# A minibinder on the surface of a macrodomain

The surface covered by this 70-residue binder has two adjoining parts: a helical face, where arginines border a patch of nonpolar side chains, and a short, mostly hydrophobic strand. It belongs to the macrodomain-containing O-acetyl-ADP-ribose deacetylase (regulator of RNase III) of Thermoactinomycetaceae.

Target sequence: MIQLRSGNITEQRVEALVNPINCHGMLEPGPALQFRKAFPANFVSYRRACRLRKIPLEEPYVVPLTPEEKDRPRYIFNLPIKRTGRRPAQPENIRKGLAALVRTCRDLGVHSIALPPLGMEPGGLDWDSIQKILTDAFAKSGLEVTLVHPAQES

Starting binder: MDDVADEVRALQEVLRALGITSDEQLDAVDIEVVDLDDDELAIVVKFPDRPPRVFRFRRRGRARARAARR

A model of the two together, with the target as the first chain:
Amino acid sequence: MIQLRSGNITEQRVEALVNPINCHGMLEPGPALQFRKAFPANFVSYRRACRLRKIPLEEPYVVPLTPEEKDRPRYIFNLPIKRTGRRPAQPENIRKGLAALVRTCRDLGVHSIALPPLGMEPGGLDWDSIQKILTDAFAKSGLEVTLVHPAQES
Amino acid sequence: MDDVADEVRALQEVLRALGITSDEQLDAVDIEVVDLDDDELAIVVKFPDRPPRVFRFRRRGRARARAARR
């Protein structure tokens, strides 16, 4: 079941936050800026891993957190869904990344996640396409999924 | 996983110690993580206009396992 919310993804009270990245660790507009601002150590860590070529496409880079509040996330899943920042994420890479994400959640005992709309950059997927991909990926996963879109700025 | 947890903890401490809290401050420095040996890592912060700062940290996972084997 996917719940929709608007706002800042880094403020969600779930067990893990999903941060879409590229394999080169290049900072892109959108949710990545929210993650860098809220979790600068996460940004430095995954960018280093990308520079060392230790983050394969479609495989989550897991950053454990030590929250002081019980409802705050225990992990950030940095999910590379494109190789570079030059092109929109492709549906097949998103699907494979989400499948790996579901396995990661199972392995870590994570039951709730929040993610931004993946692949909705200019030239990318529309809302209906992304919702279908997410619904298919999380069907039968047992996860509580929150899809967070940014608050609209006119 | 344990190595990433140690790295992120070290990074958080360094960023706090240097007062790096904004995107502009983070963009102004280059931060490297260096594995010194099995028990230690270093965080190297490079500035454009002054000498680098080096911070050393003991790994919790590896340090406990190594101490238990001594």
């Amino acid at each position: 079941m996917i719940q929709l919310r608007s706002g800042n993804i880094t403020e969600q009270r779930v067990e893990a936050l999903v941060n879409p990245i590229n394999c080169h660790g290049m900072l892109e507009p959108g949710p990545a800026l929210q993650f860098r601002k809220a979790f600068p150590a996460n940004f430095v860590s995954y960018r280093r891993a990308c520079r060392l070529r230790k983050i394969p496409l479609e495989e989550p880079y897991v950053v454990p957190l030590t929250p002081e509040e019980k409802d705050r996330p225990r992990y950030i899943f940095n999910l590379p869904i494109k190789r570079t920042g030059r092109r929109p994420a492709q549906p097949e890479n998103i699907r494979k990344g989400l499948a790996a994400l579901v396995r990661t959640c199972r392995d870590l005992g994570v039951h709730s996640i929040a993610l931004p709309p993946l692949g909705m950059e200019p030239g990318g997927l529309d809302w209906d396409s992304i919702q279908k991909i997410l619904t298919d990926a999380f069907a039968k996963s047992g996860l509580e999924v929150t899809l967070v879109h940014p608050a609209q700025e006119s | 996983m344990d190595d990433v947890a140690d790295e992120v903890r070290a990074l958080q401490e360094v960023l706090r110690a240097l007062g790096i809290t904004s995107d502009e401050q983070l963009d102004a420095v280059d931060i490297e993580v260096v594995d010194l040996d099995d028990d230690e890592l270093a965080i190297v912060v490079k500035f454009p206009d002054r000498p680098p700062r080096v911070f050393r940290f003991r790994r919790r996972g590896r340090a406990r396992a190594r101490a238990a084997r001594r």

At the start, the binder's first helix runs from the target's strand, Tyr61 to Pro64, onto the helical face around Ala41. Its second helix meets the target's Arg36, and its first strand passes the target's Val44 and Arg48.

All structures and outcomes here come from computed predictions, and none from measurement. Each round mutates the best design so far, called the parent.

## The binder's helices and first strand

Round 1. Does changing the binder's arginine 69 to threonine do anything to predicted binding at all?

Result: Not really, it is predicted to be neutral, and the parent stays. Position 69 lies in the third helix, where neither side chain keeps up a contact with the target.

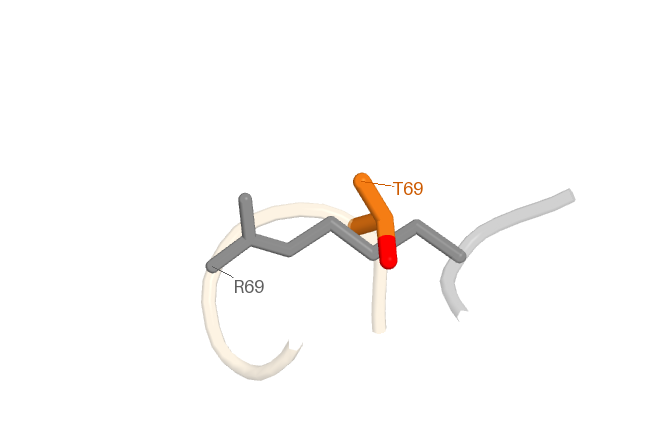
Arginine 69 to threonine, with the old side chain gray and the new one orange; target residues, blue in close-ups, are too distant to appear here. Only one of the repeated predictions is pictured each time, with dashes for its possible hydrogen bonds; the description keeps to bonds found in a majority of the models.

Round 2. Would mutating valine 4 to isoleucine and leucine 26 to phenylalanine hurt the binder's modelled grip?

Result: No, the grip is predicted to improve, and this variant becomes the parent. In the first helix, Ile4 meets the same target residues as valine did: Tyr61, Val63 and Pro64. In the second helix, Leu26 reached only the target's Arg36, whereas Phe26 also covers Pro40, Phe43 and Val44.

Meanwhile, the binder's Leu11 and Leu15 lose touch with the target's Ser45 and Ala41, respectively. Burying more nonpolar surface under the ring is a plausible source of the gain, but this round cannot separate the two mutations.

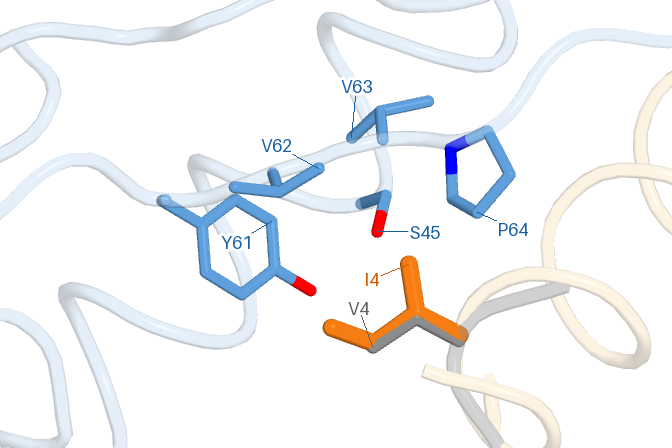
Valine 4 to isoleucine, beside the target's Tyr61, Val63 and Pro64.

Round 3. Does changing phenylalanine 26 to leucine and valine 33 to phenylalanine make the computed association less stable?

Result: Yes, it is predicted to be far less stable, so the parent is kept. In the parent, Phe26 covers the nonpolar patch, while Val33 in the first strand rests against the target's Arg48 and hydrogen-bonds to it through the backbone. The variant cannot be placed reliably on the target, so its contacts are unknown. Losing the ring at 26, crowding at 33, or both could be responsible.

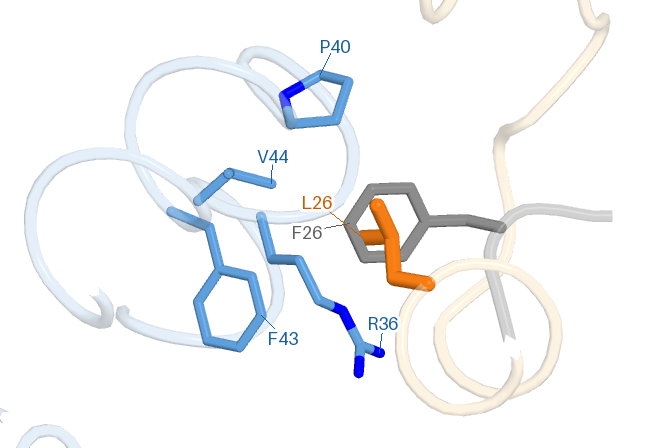
Phenylalanine 26 to leucine, with the target's Arg36, Pro40, Phe43 and Val44.

## The polar edge at the target's Ser45 and Arg48

Round 4. Does mutating glutamate 7 to alanine have any effect on predicted binding?

Result: Yes, it greatly weakens predicted binding and is dropped. From the binder's first helix, Glu7 hydrogen-bonds to the target's Ser45 and forms a salt bridge with Arg48. Alanine's methyl group can do neither, which may be why no dependable arrangement of the complex emerges.

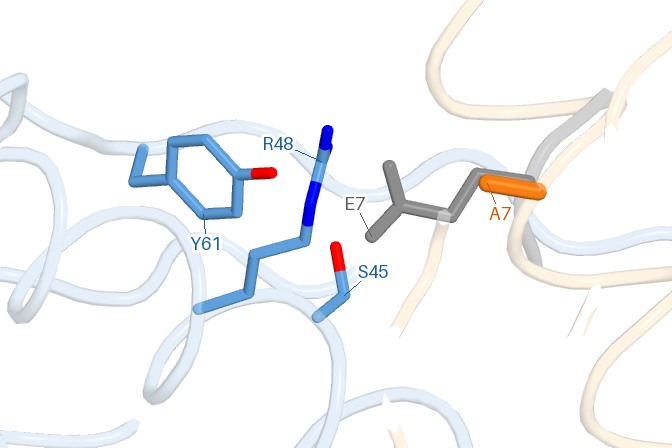
Glutamate 7 to alanine, near the target's Ser45, Arg48 and Tyr61.

Round 5. Would changing aspartate 35 to tryptophan loosen the binder's modelled hold?

Result: Yes, binding is expected to weaken, and the parent stands. Asp35, in the binder's first strand, makes another salt bridge with the target's Arg48. The uncharged tryptophan finds no lasting contact, and the binder's Glu7 also loses its hydrogen bond to Ser45. This edge appears to prefer a complementary charge to bulk.

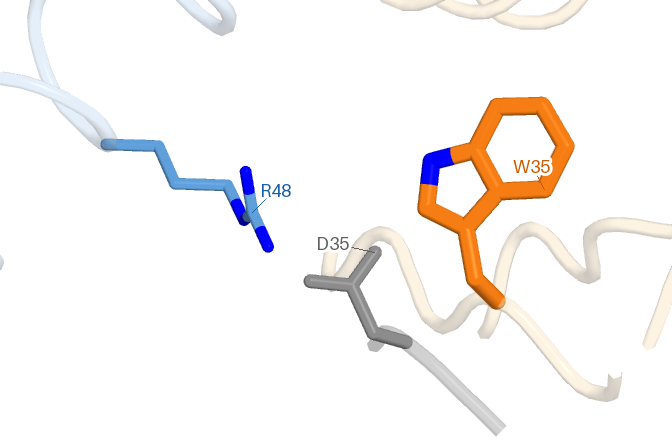
Aspartate 35 to tryptophan, with the target's Arg48.

## The binder's first helix and its neighbours

Round 6. Do the mutations methionine 1 to leucine and leucine 11 to valine destabilize the modelled complex?

Result: No, the complex is predicted to be more stable, and both are carried forward. At the binder's tip, Met1 only grazed the target's Pro64 in the parent, while Leu1 settles against Val62 and Pro64. In the first helix, the smaller Val11 keeps leucine's contacts with the target's Ala41 and Val44.

Farther away, the target's Arg47 gains a salt bridge from the binder's Asp30 and a backbone hydrogen bond from its Ile31. The binder may be sitting a little differently, though neither mutation can be credited alone.

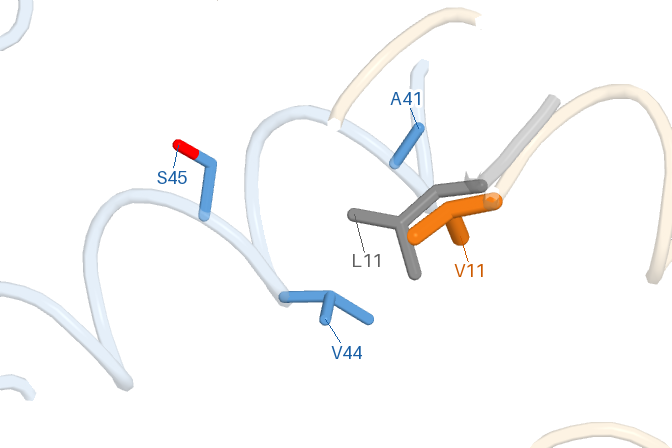
Leucine 11 to valine, facing the target's Ala41, Val44 and Ser45.

Round 7. Does returning isoleucine 4 to valine change predicted binding at all?

Result: Not really, the prediction is about the same, so Ile4 stays. Both branched side chains lie against the target's Tyr61, Val63 and Pro64. The extra carbon seems to matter little, which points to Phe26 as the likelier contributor in round 2.

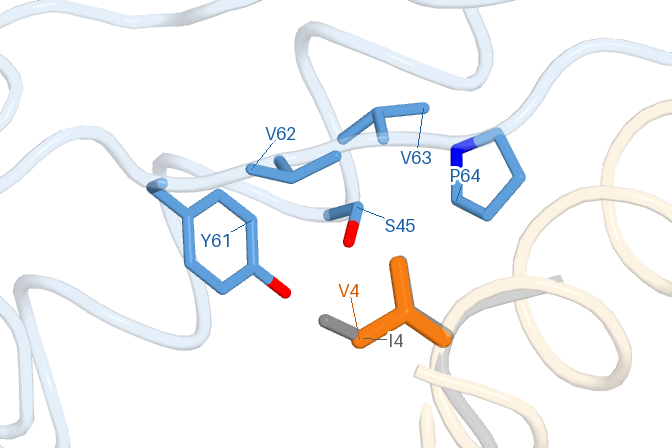
Isoleucine 4 to valine, along the target's strand from Tyr61 to Pro64.

Round 8. Would a variant with leucine 1 to methionine and valine 8 to alanine hurt the predicted grip?

Result: Yes, binding is computed to be much weaker, and neither mutation is kept. Met1 actually touches more of the target than leucine did, adding Tyr75 and Leu108. In the first helix, however, Val8 sat against the target's Val63, and Ala8 merely brushes it and Ala41.

The hydrogen bonds from the binder's Glu7 to Ser45 and from its Ile31 to Arg47 also disappear. A gap at position 8 is a reasonable suspect, although it is not tested alone.

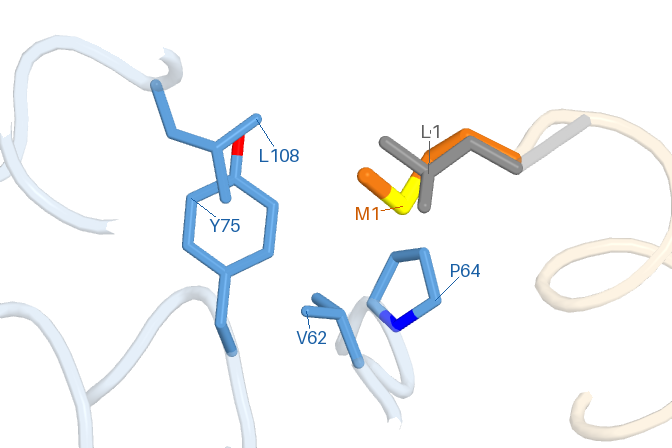
Leucine 1 to methionine, among the target's Val62, Pro64, Tyr75 and Leu108.

Round 9. Does changing leucine 1 to glycine and phenylalanine 26 to tryptophan make the modelled association less stable?

Result: Yes, predicted stability falls sharply, and the parent is unchanged. With no side chain, Gly1 gives up the target's Val62 and hardly reaches Pro64. Trp26 still covers the target's Pro40, Phe43 and Val44 but leaves Arg36, and the binder's Asp23 comes away from the target's Lys37. Lost packing at the tip and an oversized ring could each contribute.

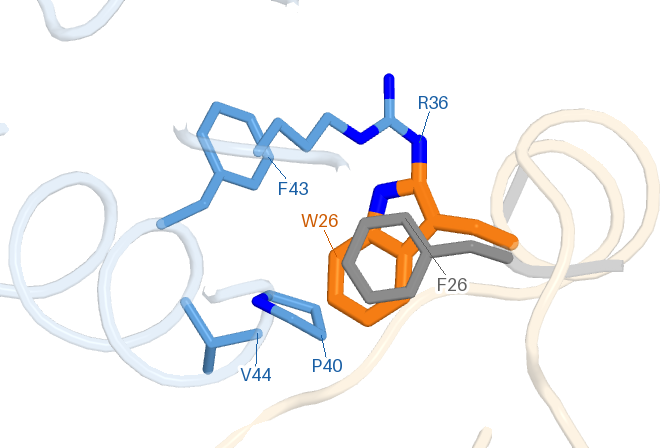
Phenylalanine 26 to tryptophan, with the target's Arg36, Pro40, Phe43 and Val44.

Round 10. Does pairing glutamate 7 to alanine with arginine 9 to threonine do anything to computed binding?

Result: Yes, it weakens computed binding, and the pair is set aside. Both positions are in the first helix, and neither now holds on to the target. Glu7's bonds to the target's Ser45 and Arg48 are gone, as is Arg9's faint contact with Thr66. Round 4 makes the missing glutamate the likelier cause, though the drop is smaller here, with a different parent and a second mutation.

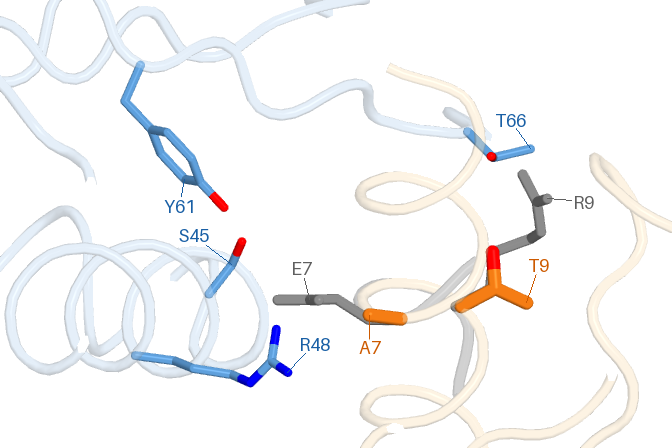
Glutamate 7 to alanine and arginine 9 to threonine, with the target's Ser45, Arg48, Tyr61 and Thr66.

## Across the target's helical face and strand

Round 11. Would mutating isoleucine 31 to valine hurt the binder's predicted hold?

Result: No, the hold is expected to improve, and Val31 joins the parent. In the binder's first strand, either residue leans on the target's Val44 and makes a backbone hydrogen bond to Arg47. These unchanged contacts do not explain the gain.

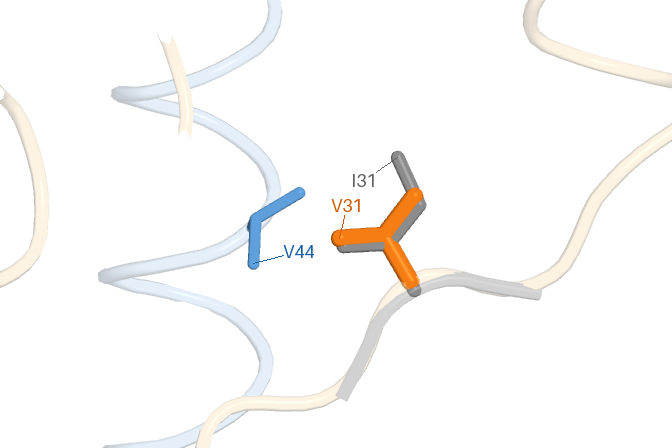
Isoleucine 31 to valine, next to the target's Val44.

Round 12. Does changing aspartate 6 to phenylalanine make the computed complex less stable?

Result: No, it is predicted to become more stable, and Phe6 is kept. This first-helix position has no persistent contact with the target before or after. An effect on the binder's own helix is conceivable, since aspartate is a poor helix former, but the contacts offer no reason.

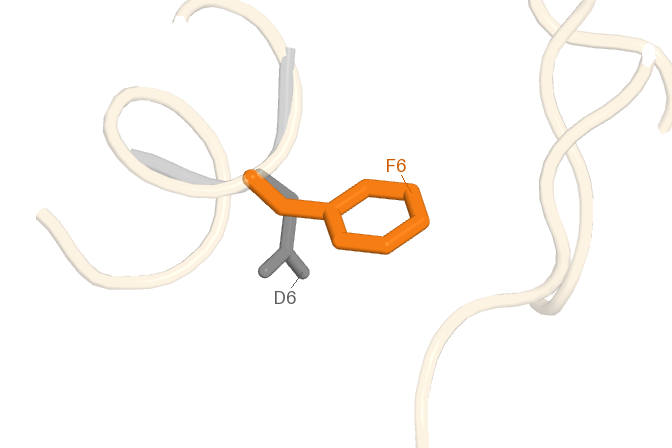
Aspartate 6 to phenylalanine, with no target residue near enough to be drawn.

Round 13. Does mutating leucine 15 to phenylalanine affect predicted binding at all?

Result: Yes, predicted binding is far weaker, so Leu15 remains. Both side chains reach from the first helix to the target's Pro40. The difference appears in the second helix, where the binder's Asp23 switches its salt bridge from the target's Arg36 to Lys37. The larger ring may be nudging that helix out of position.

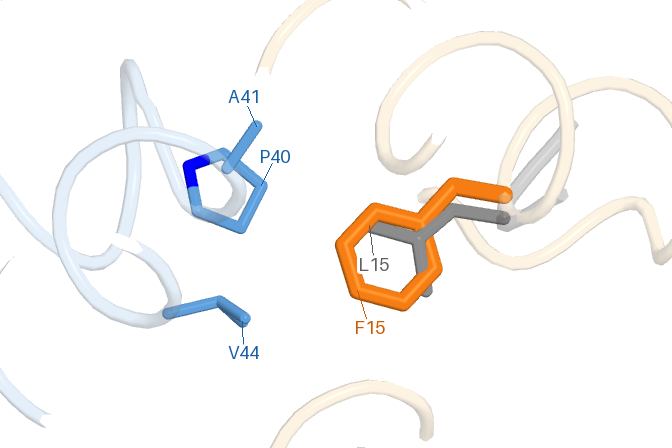
Leucine 15 to phenylalanine, by the target's Pro40, Ala41 and Val44.

Round 14. Would changing phenylalanine 26 to alanine hurt the modelled grip?

Result: Yes, binding is predicted to weaken greatly, and the parent is retained. The ring spanned the target's Arg36, Pro40, Phe43 and Val44, and alanine keeps none of these contacts. Because this mutation comes alone, it directly supports the idea that covering the nonpolar patch matters.

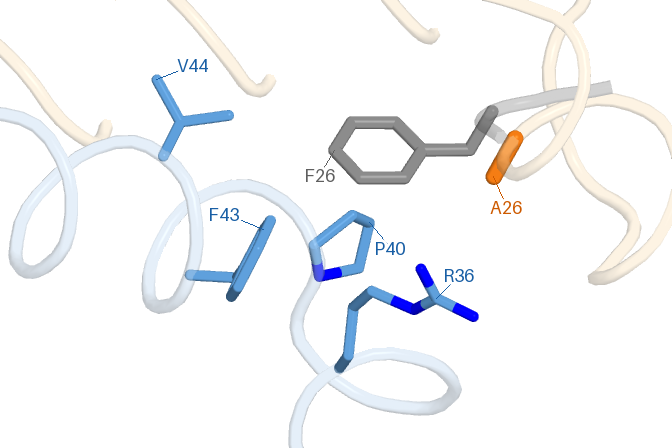
Phenylalanine 26 to alanine, opposite the target's Arg36, Pro40, Phe43 and Val44.

Round 15. Do leucine 1 to glutamate and isoleucine 4 to proline together make the predicted association less stable?

Result: Yes, it is computed to be far less stable, and both are discarded. The charged Glu1 abandons leucine's contacts with the target's nonpolar Val62 and Pro64. Pro4 keeps the target's Tyr61 and Val63 but loses Pro64, and its constrained backbone may alter the start of the helix. Either change could account for the loss.

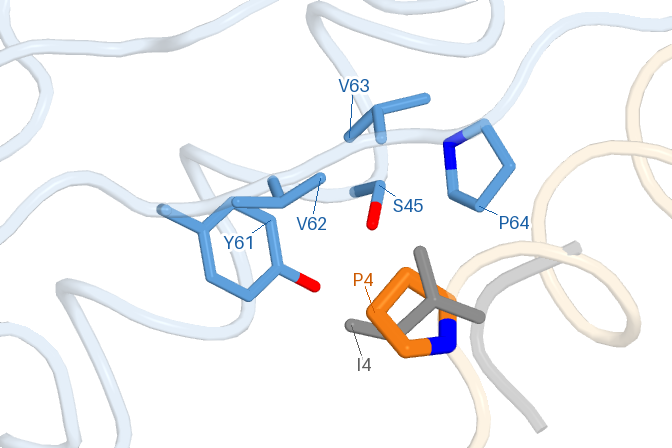
Isoleucine 4 to proline, beside the target's Tyr61, Val63 and Pro64.

Round 16. Does changing glutamine 12 to tyrosine do anything to modelled binding?

Result: Yes, it weakens modelled binding, so Gln12 stays. From the first helix, glutamine touches the target's Ala41, and tyrosine adds Pro40. Yet the binder's Val8, one turn away, loses the target's Val63. The bulky ring may gain its extra contact by propping the helix away from the target's strand.

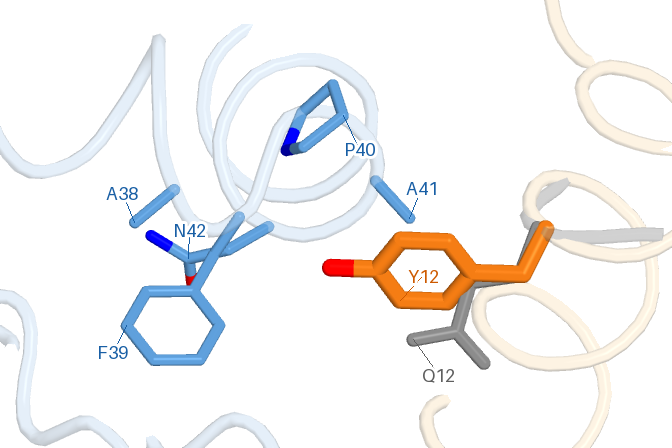
Glutamine 12 to tyrosine, near the target's Pro40, Ala41 and Asn42.

## The whole interface

The best design is the parent made in round 12. It carries Leu1, Ile4, Phe6, Val11, Phe26 and Val31, has a confidently modelled interface, and is predicted to bind far better than the starting design.

Final binder: LDDIAFEVRAVQEVLRALGITSDEQFDAVDVEVVDLDDDELAIVVKFPDRPPRVFRFRRRGRARARAARR

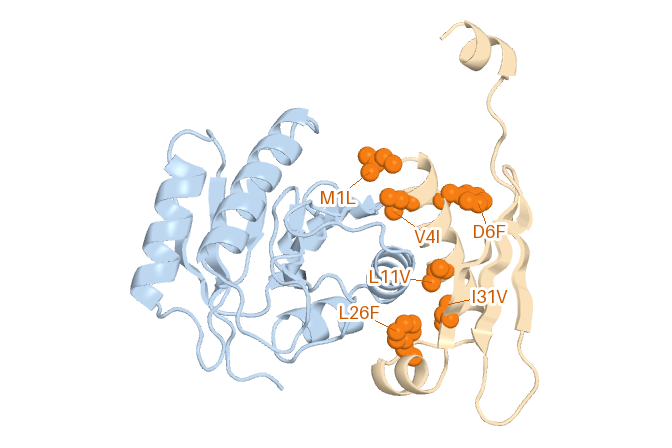
The final complex, with the target pale blue, the binder pale orange and the side chains that differ from the start as orange spheres.

Along the target's strand, the predictions favor nonpolar binder side chains of moderate size: leucine at 1, isoleucine or valine at 4, and valine at 8. The evidence for positions 1 and 8 comes only from paired mutations. On the helical face they favor phenylalanine at 26, supported by leucine at 15, valine at 31 and valine at 11, the last also tested only in a pair. They prefer phenylalanine to aspartate at 6 as well, for no reason visible in the contacts.

Around this nonpolar centre, the favored design meets the target's arginines with acidic residues. The binder's Glu7 and Asp35 pair with Arg48, and replacing either weakens predicted binding. Its Asp23 and Asp27 pair with Arg36 and its Asp30 with Arg47, although no round tests those three. The binder's backbone at 31 and 33 adds hydrogen bonds to Arg47 and Arg48.

The predictions argue against removing the acids at 7 and 35, cutting Phe26 down to alanine, or placing aromatic rings at 12 and 15. With less certainty, because they come in pairs, they also disfavor glycine or glutamate at 1, proline at 4, alanine at 8, tryptophan at 26 and phenylalanine at 33.